Scientist: The target is a DUF3558 domain-containing protein from Plantactinospora, or possibly one domain of it: MSGVVGMQVHRRERYPIIRPWAVLAAAAALAIGGCDSSPEPTETPEPRVTYGQATPDMCDRMRMAEVATRSGLKLRSSYDPKVHFDPRGSNVSLSCEIRAHDDSGRFRTEVGEFDPAGTVSLRTYPNHEDAEDAHKAEVISLRKFAESKPEVSIQDVSGWWDEGVYFQTVVPIEPQQYPRIEDLDAAGVEVLYELRHGNLRVTTRIDNRAATPEIDQVLAFLRNFAEAFTQEAVSHLSRTGPS

The starting design is a 69-residue minibinder: SNKDLFIEYKLLRALREFRMREDPNPTVDELLEFIKEDEPDDLKKFFRMGVDLEKLKEIIRKFLEKYVN

Modelled complex:
Amino acid sequence: MSGVVGMQVHRRERYPIIRPWAVLAAAAALAIGGCDSSPEPTETPEPRVTYGQATPDMCDRMRMAEVATRSGLKLRSSYDPKVHFDPRGSNVSLSCEIRAHDDSGRFRTEVGEFDPAGTVSLRTYPNHEDAEDAHKAEVISLRKFAESKPEVSIQDVSGWWDEGVYFQTVVPIEPQQYPRIEDLDAAGVEVLYELRHGNLRVTTRIDNRAATPEIDQVLAFLRNFAEAFTQEAVSHLSRTGPS
Amino acid sequence: SNKDLFIEYKLLRALREFRMREDPNPTVDELLEFIKEDEPDDLKKFFRMGVDLEKLKEIIRKFLEKYVN
């Protein structure tokens, strides 16, 4: 089932005001320590990335049309994005929806239009350890779900983050859920990134229906879309620390 | 079994979203109320599959035992 999370946006009258921190640094990594057995290793503490809190206007500032265009899609112009923003306490969460449309004919439409939909959700924690604990709890649940189900896979992924997983599901569509489609042979498919970087946790999911012969191609397409959406969302958070 | 997989997947998604917004360990009632508010279309599908609210509560209880603890 393609999932659009419908939710009223809940806002509190009072928020802690947290100023965004400047600076997304692009750093060229230069290698190379040679094999140096002479000096004692230093015990220098590792620098940590710290993200500032999201603001309620971040979903509006995101370049969602550009995200869709990078994937060969168009942003659906008649759909208002849904936003959840909760600034309570020392934890701040934000969710932004995207809905796109494909009119290129690249996938079969007998099982419905190819209109990928998804959500990027992010939460900043008071410290690195709280983000680690929350990320671990989610990953444990995802791994348990994947262990018993051959239609589900999870893998560790590396990138600009400290730790992360890619998770995907294929849930066969029962014909009674769509009684108007005779001989339905399709699945709801979802791709998911669950990532942690410093005090930030990000979950991005994109889903759609896929005709059975196209499942792998649709999953790959949604994965690339999810990567673009994640990168765009995180780029709007202030941060300090190493890049 | 496809019905069971569909329900379990939807509960996993709801747990993930609950953890992002609230606490990492919802009670049965907390997750049920979250689903009622945020995923009402999923409740309609569960009903069409023969899963009323009392059955759903028991399914959620077993789900949380399996995936949270």

Where does it sit?

Colleague: Its first helix lies across a target sheet bearing Arg123, Glu190 and Arg205, beside a target helix bearing Glu138, Ser141 and Phe145. Its fourth helix also meets that helix. All structures and binding outcomes here are computed, not measured. Each trial is compared with the template, the best design so far.

Scientist: What happens with Arg19→Thr + Lys66→Trp?

Colleague: Arg19, in the binder's first helix, forms a salt bridge with target Glu138 and hydrogen bonds to Ser141 and the Ala137 backbone. Lys66, in the fourth, sits near the target's similarly charged Lys149. The pair comes out far behind in the prediction. Trp66 packs against target Lys144 and Phe145, but Thr19 keeps only a backbone bond to Arg123, and the binder shifts. Losing arginine's network is a plausible cause, though neither mutation is isolated.

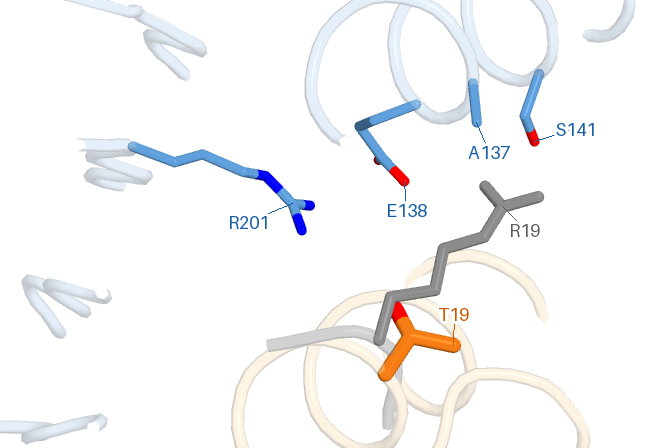
Arg19→Thr near Ala137, Glu138 and Ser141, with the old side chain gray, the new one orange and target residues blue. Here and below, any dashes link polar atoms that lie close in one sampled model; the discussion ignores those that don't recur across predictions.

Scientist: And Arg19→Phe + Lys45→Arg?

Colleague: Arg19 has that same network, while Lys45, in the third helix, has no steady contact. This falls behind in the prediction. Phe19 retains only the backbone bond, and Arg45 approaches the target's positive Arg209. Either could hurt, but both pairs remove Arg19, suggesting its charge and hydrogen bonds matter.

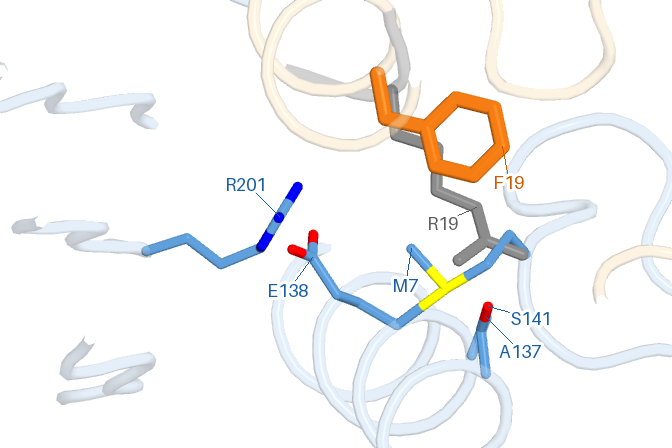
Arg19→Phe near target Ala137, Glu138 and Ser141.

Scientist: What about Tyr67→Ile?

Colleague: Tyr67, in the fourth helix, rests against target Lys144 and Phe145 and hydrogen-bonds to Lys149. The prediction is about level. Isoleucine loses that bond but keeps the packing and extends it to Ser141, so nonpolar contact may be enough here.

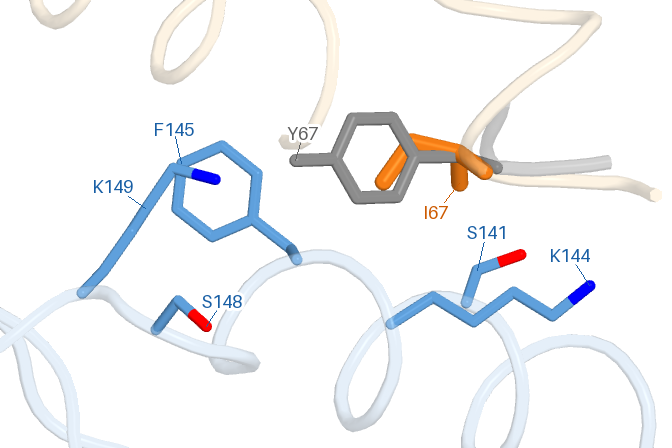
Tyr67→Ile near target Ser141, Lys144, Phe145 and Lys149.

Scientist: How does Arg21→Gln fare?

Colleague: Arg21, ending the first helix, leans on target His84. The mutation comes out ahead in the prediction and enters the template. Glutamine keeps that contact and adds a hydrogen bond to His84 as the binder shifts. Removing a positive charge near the target's Arg14, Lys82 and Arg123 may be what helps.

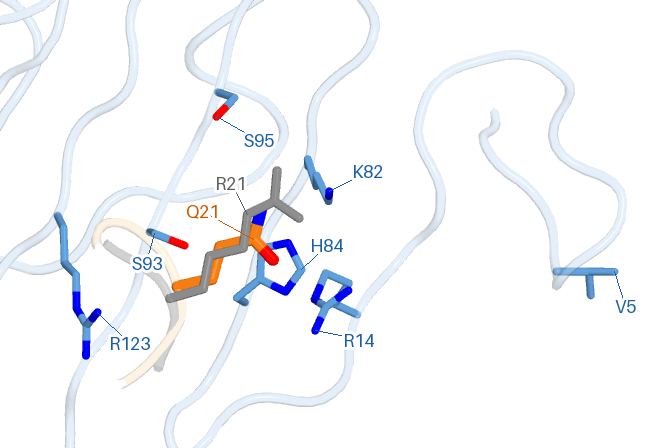
Arg21→Gln near target Arg14, Lys82, His84 and Arg123.

Scientist: What does Asp38→Leu do?

Colleague: Asp38, in the second helix, pairs with target Lys82. The predicted result is a tie. Leucine makes no lasting contact, so this peripheral salt bridge seems dispensable.

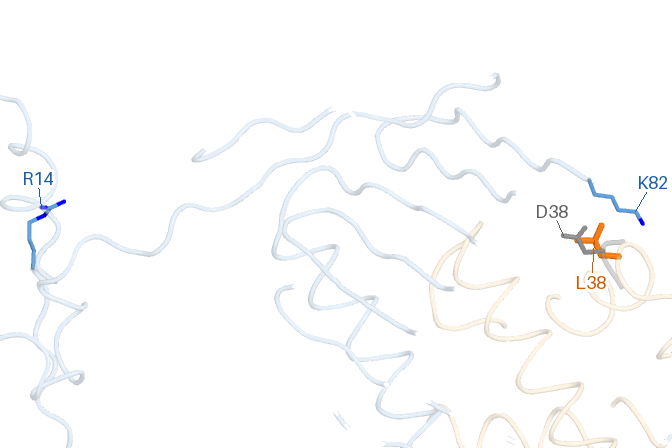
Asp38→Leu near target Arg14 and Lys82.

Scientist: And Tyr9→Gln + Arg16→Thr?

Colleague: Both lie in the first helix. Tyr9 touches target Thr169 and Val171 and hydrogen-bonds to Glu190. Arg16 touches Glu138, Leu192 and Thr203 and pairs with Glu190, but lies near the target's positive Arg205. Together they come out ahead in the prediction, and both join Gln21 in the template. Gln9 preserves the Glu190 bond and the contacts with Thr169 and Val171. Thr16 gives up the salt bridge but hydrogen-bonds to Glu138, and the binder settles differently. Relieving repulsion from Arg205 could explain the gain, but neither mutation can be credited alone.

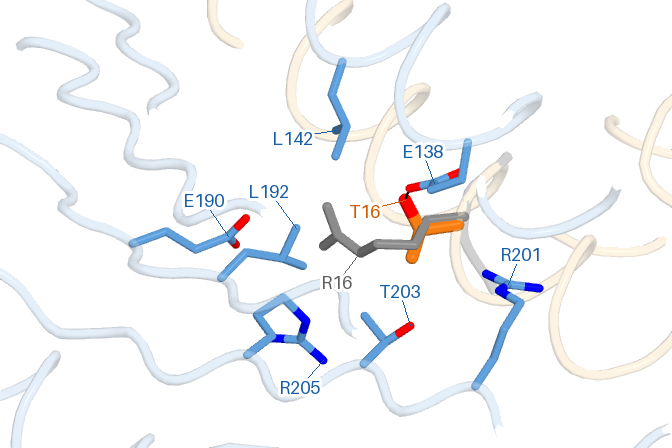
Arg16→Thr near target Glu138, Glu190, Thr203 and Arg205.

Scientist: What about Gln21→Tyr + Asn25→Asp?

Colleague: Gln21 touches target His84, and Asn25, in the following loop, has no regular partner. The prediction shows no real change. Tyr21 moves to target Ser93 and hydrogen-bonds to Ser95, while Asp25 stays free. That fits the idea that shedding arginine at position 21 matters more than bonding to His84.

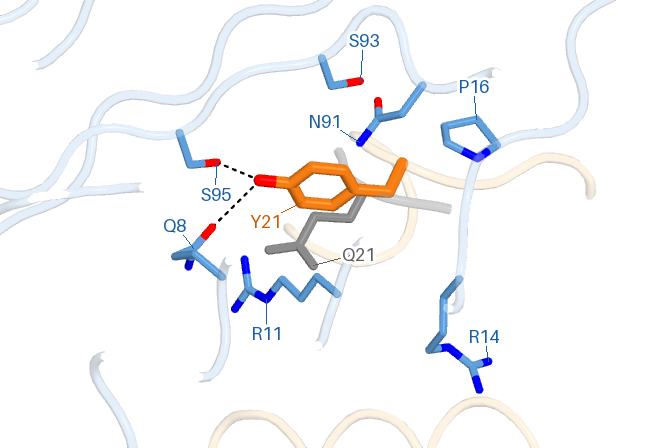
Gln21→Tyr near target Arg14, Ser93 and Ser95.

Scientist: Does Asn25→Tyr + Glu30→Gln change anything?

Colleague: Neither the loop's Asn25 nor the second helix's Glu30 holds on to the target. The pair draws level in the prediction. Tyr25 only grazes target Ala137 and Gln30 finds no partner, so both probably lie too far out to matter.

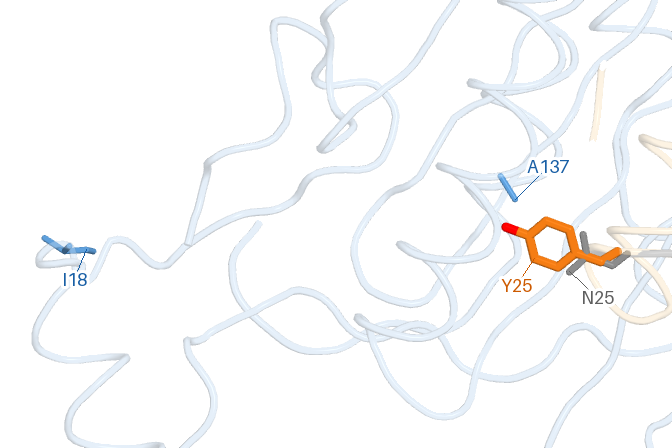
Asn25→Tyr near target Ile18 and Ala137.

Scientist: How about Phe18→Tyr + Met20→Gln?

Colleague: In the first helix, Phe18 makes no steady target contact, whereas Met20 lies against target Ser121, Leu122, Arg123, Arg201 and Thr203. The predicted outcome is about the same. Tyr18 stays out of the interface. Gln20 packs less widely but hydrogen-bonds to Thr203 and gains a backbone-mediated bond with Ser93, perhaps an even trade.

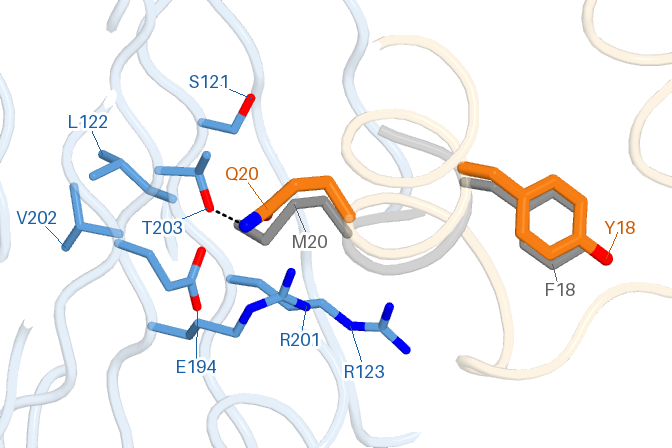
Met20→Gln and Phe18→Tyr, with target Ser121, Arg123, Arg201 and Thr203.

Scientist: And Glu22→Asp + Tyr67→Trp?

Colleague: Glu22, in the loop, has a backbone bond with target Arg123. Tyr67 covers Lys144 and Phe145 and bonds to Lys149. This design comes out behind in the prediction. Asp22 adds a salt bridge with target Arg88, while Trp67 reaches Ser148 and loses the Lys149 bond. Isoleucine lost that bond without penalty, so the contacts don't explain the drop. Tryptophan's bulk is a possibility, but Asp22 cannot be ruled out.

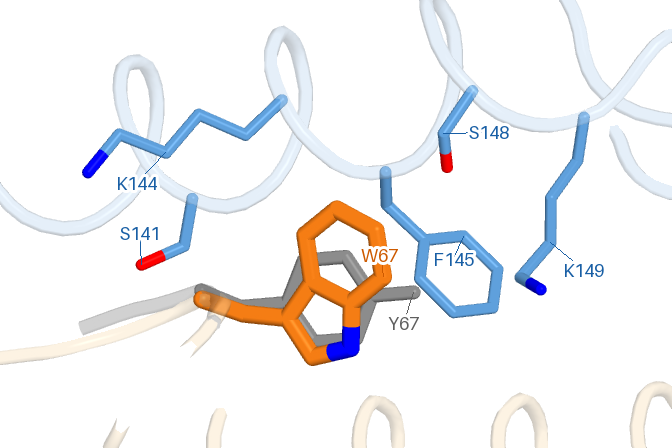
Tyr67→Trp near target Lys144, Phe145, Ser148 and Lys149.

Scientist: What happens with Glu8→Gln?

Colleague: Glu8, in the first helix, touches target Phe145 and forms a salt bridge with Lys149. The prediction hardly moves. Glutamine keeps the packing without the bridge, suggesting that the charge contributes little.

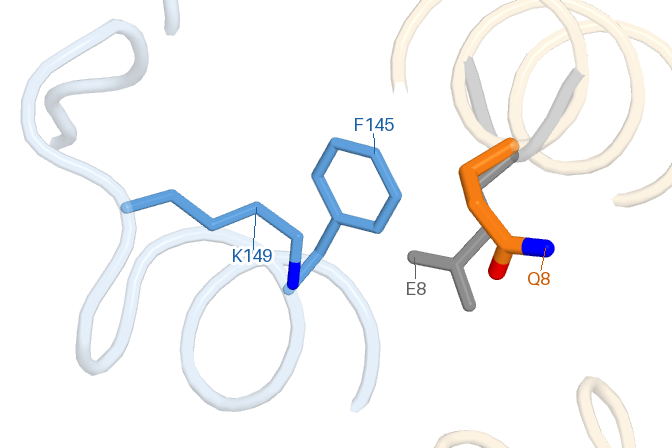
Glu8→Gln near target Phe145 and Lys149.

Scientist: What about Met20→Gln alone?

Colleague: Met20 spans the target's sheet from Ser121 to Thr203, as before. This finishes even in the prediction. Glutamine again bonds with Ser93 and Thr203 while losing packing on Leu122 and Arg201. Apparently this partly polar patch accepts either kind of flexible side chain.

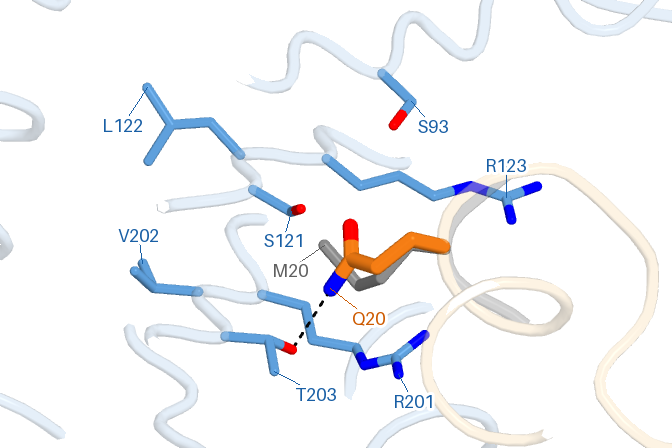
Met20→Gln near target Ser93, Ser121, Arg123 and Thr203.

Scientist: And Glu17→Asp?

Colleague: Glu17, in the first helix, hydrogen-bonds to target Ser121. The mutation is neither ahead nor behind in the prediction. The shorter acid pairs with target Arg205 instead, so one polar contact seems to replace another.

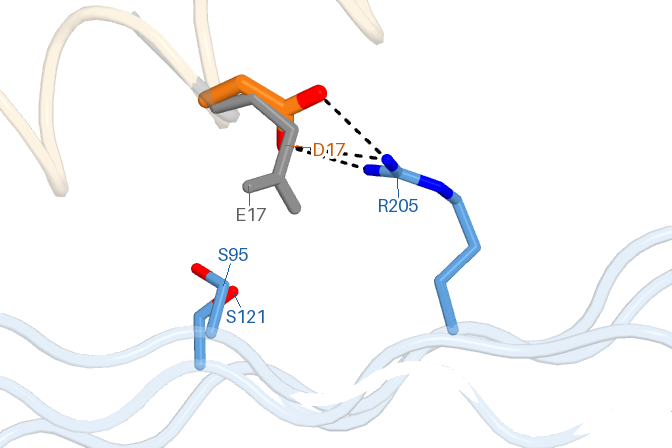
Glu17→Asp near target Ser121 and Arg205.

Scientist: How does Leu15→Met + Glu30→Ser fare?

Colleague: Leu15, in the first helix, just brushes target Ser141, and Glu30 has no partner. The prediction puts this level with the template. Met15 packs against Ser141 and Ser30 stays free, but binder residues 19 and 22 lose their backbone bonds with target Arg123, possibly offsetting any gain.

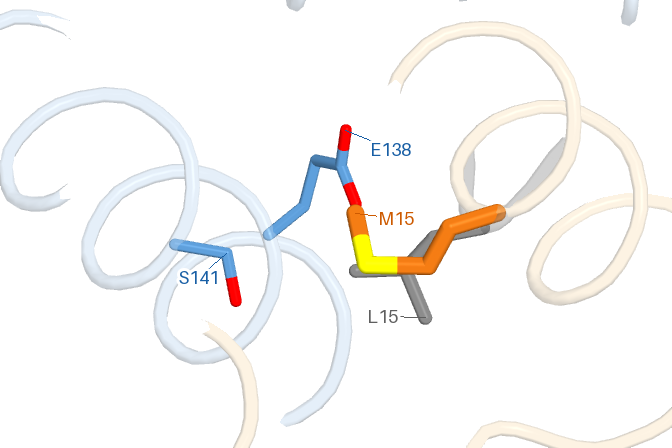
Leu15→Met near target Glu138 and Ser141.

Scientist: What does Arg13→Val do?

Colleague: Arg13, in the first helix, forms salt bridges with target Glu190 and Asp207 while lying against the positive Arg205. The two designs are roughly tied in the prediction. Valine keeps only the packing on Arg205, so lost attraction and relieved repulsion may cancel.

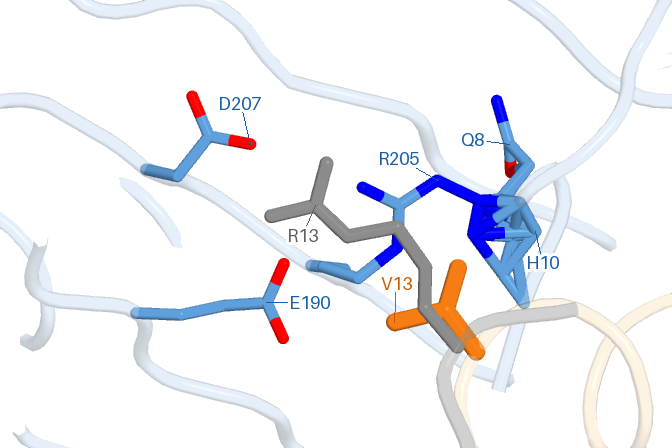
Arg13→Val near target Glu190, Arg205 and Asp207.

Scientist: Which design is best overall?

Colleague: The template carrying Tyr9→Gln + Arg16→Thr + Arg21→Gln, which comes out ahead of the start in the prediction and has a confidently modelled interface: SNKDLFIEQKLLRALTEFRMQEDPNPTVDELLEFIKEDEPDDLKKFFRMGVDLEKLKEIIRKFLEKYVN

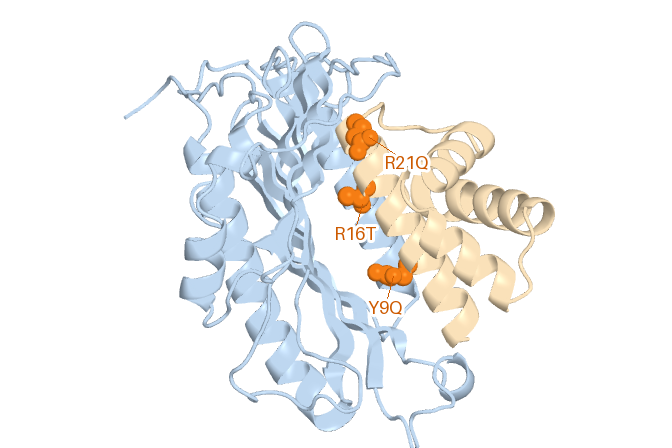
The final complex, with the target pale blue, the binder pale orange and side chains that differ from the start as orange spheres.

Scientist: So what does this target want from a binder?

Colleague: The predictions favor a helix across the sheet, with binder Arg19 engaging target Glu138 and Ser141, and binder Leu12, Phe63 and Tyr67 providing nonpolar packing around target Phe145. Leu12 and Phe63 are never varied, so their role is inferred from contacts.

They also favor neutral polar residues at binder positions 9, 16 and 21: Gln9 bonding to target Glu190, Thr16 to Glu138, and Gln21 beside His84, with the first two supported only as a pair. Position 20 accepts methionine or glutamine, position 67 tyrosine or isoleucine, and position 17 either acid. The salt bridges from positions 8, 13 and 38 each look optional.

The predictions lean against replacing Arg19, against arginine at 16 or 21 near the target's positive residues, and against combining Asp22 with Trp67. Of these, only the case against Arg21 rests on a single mutation.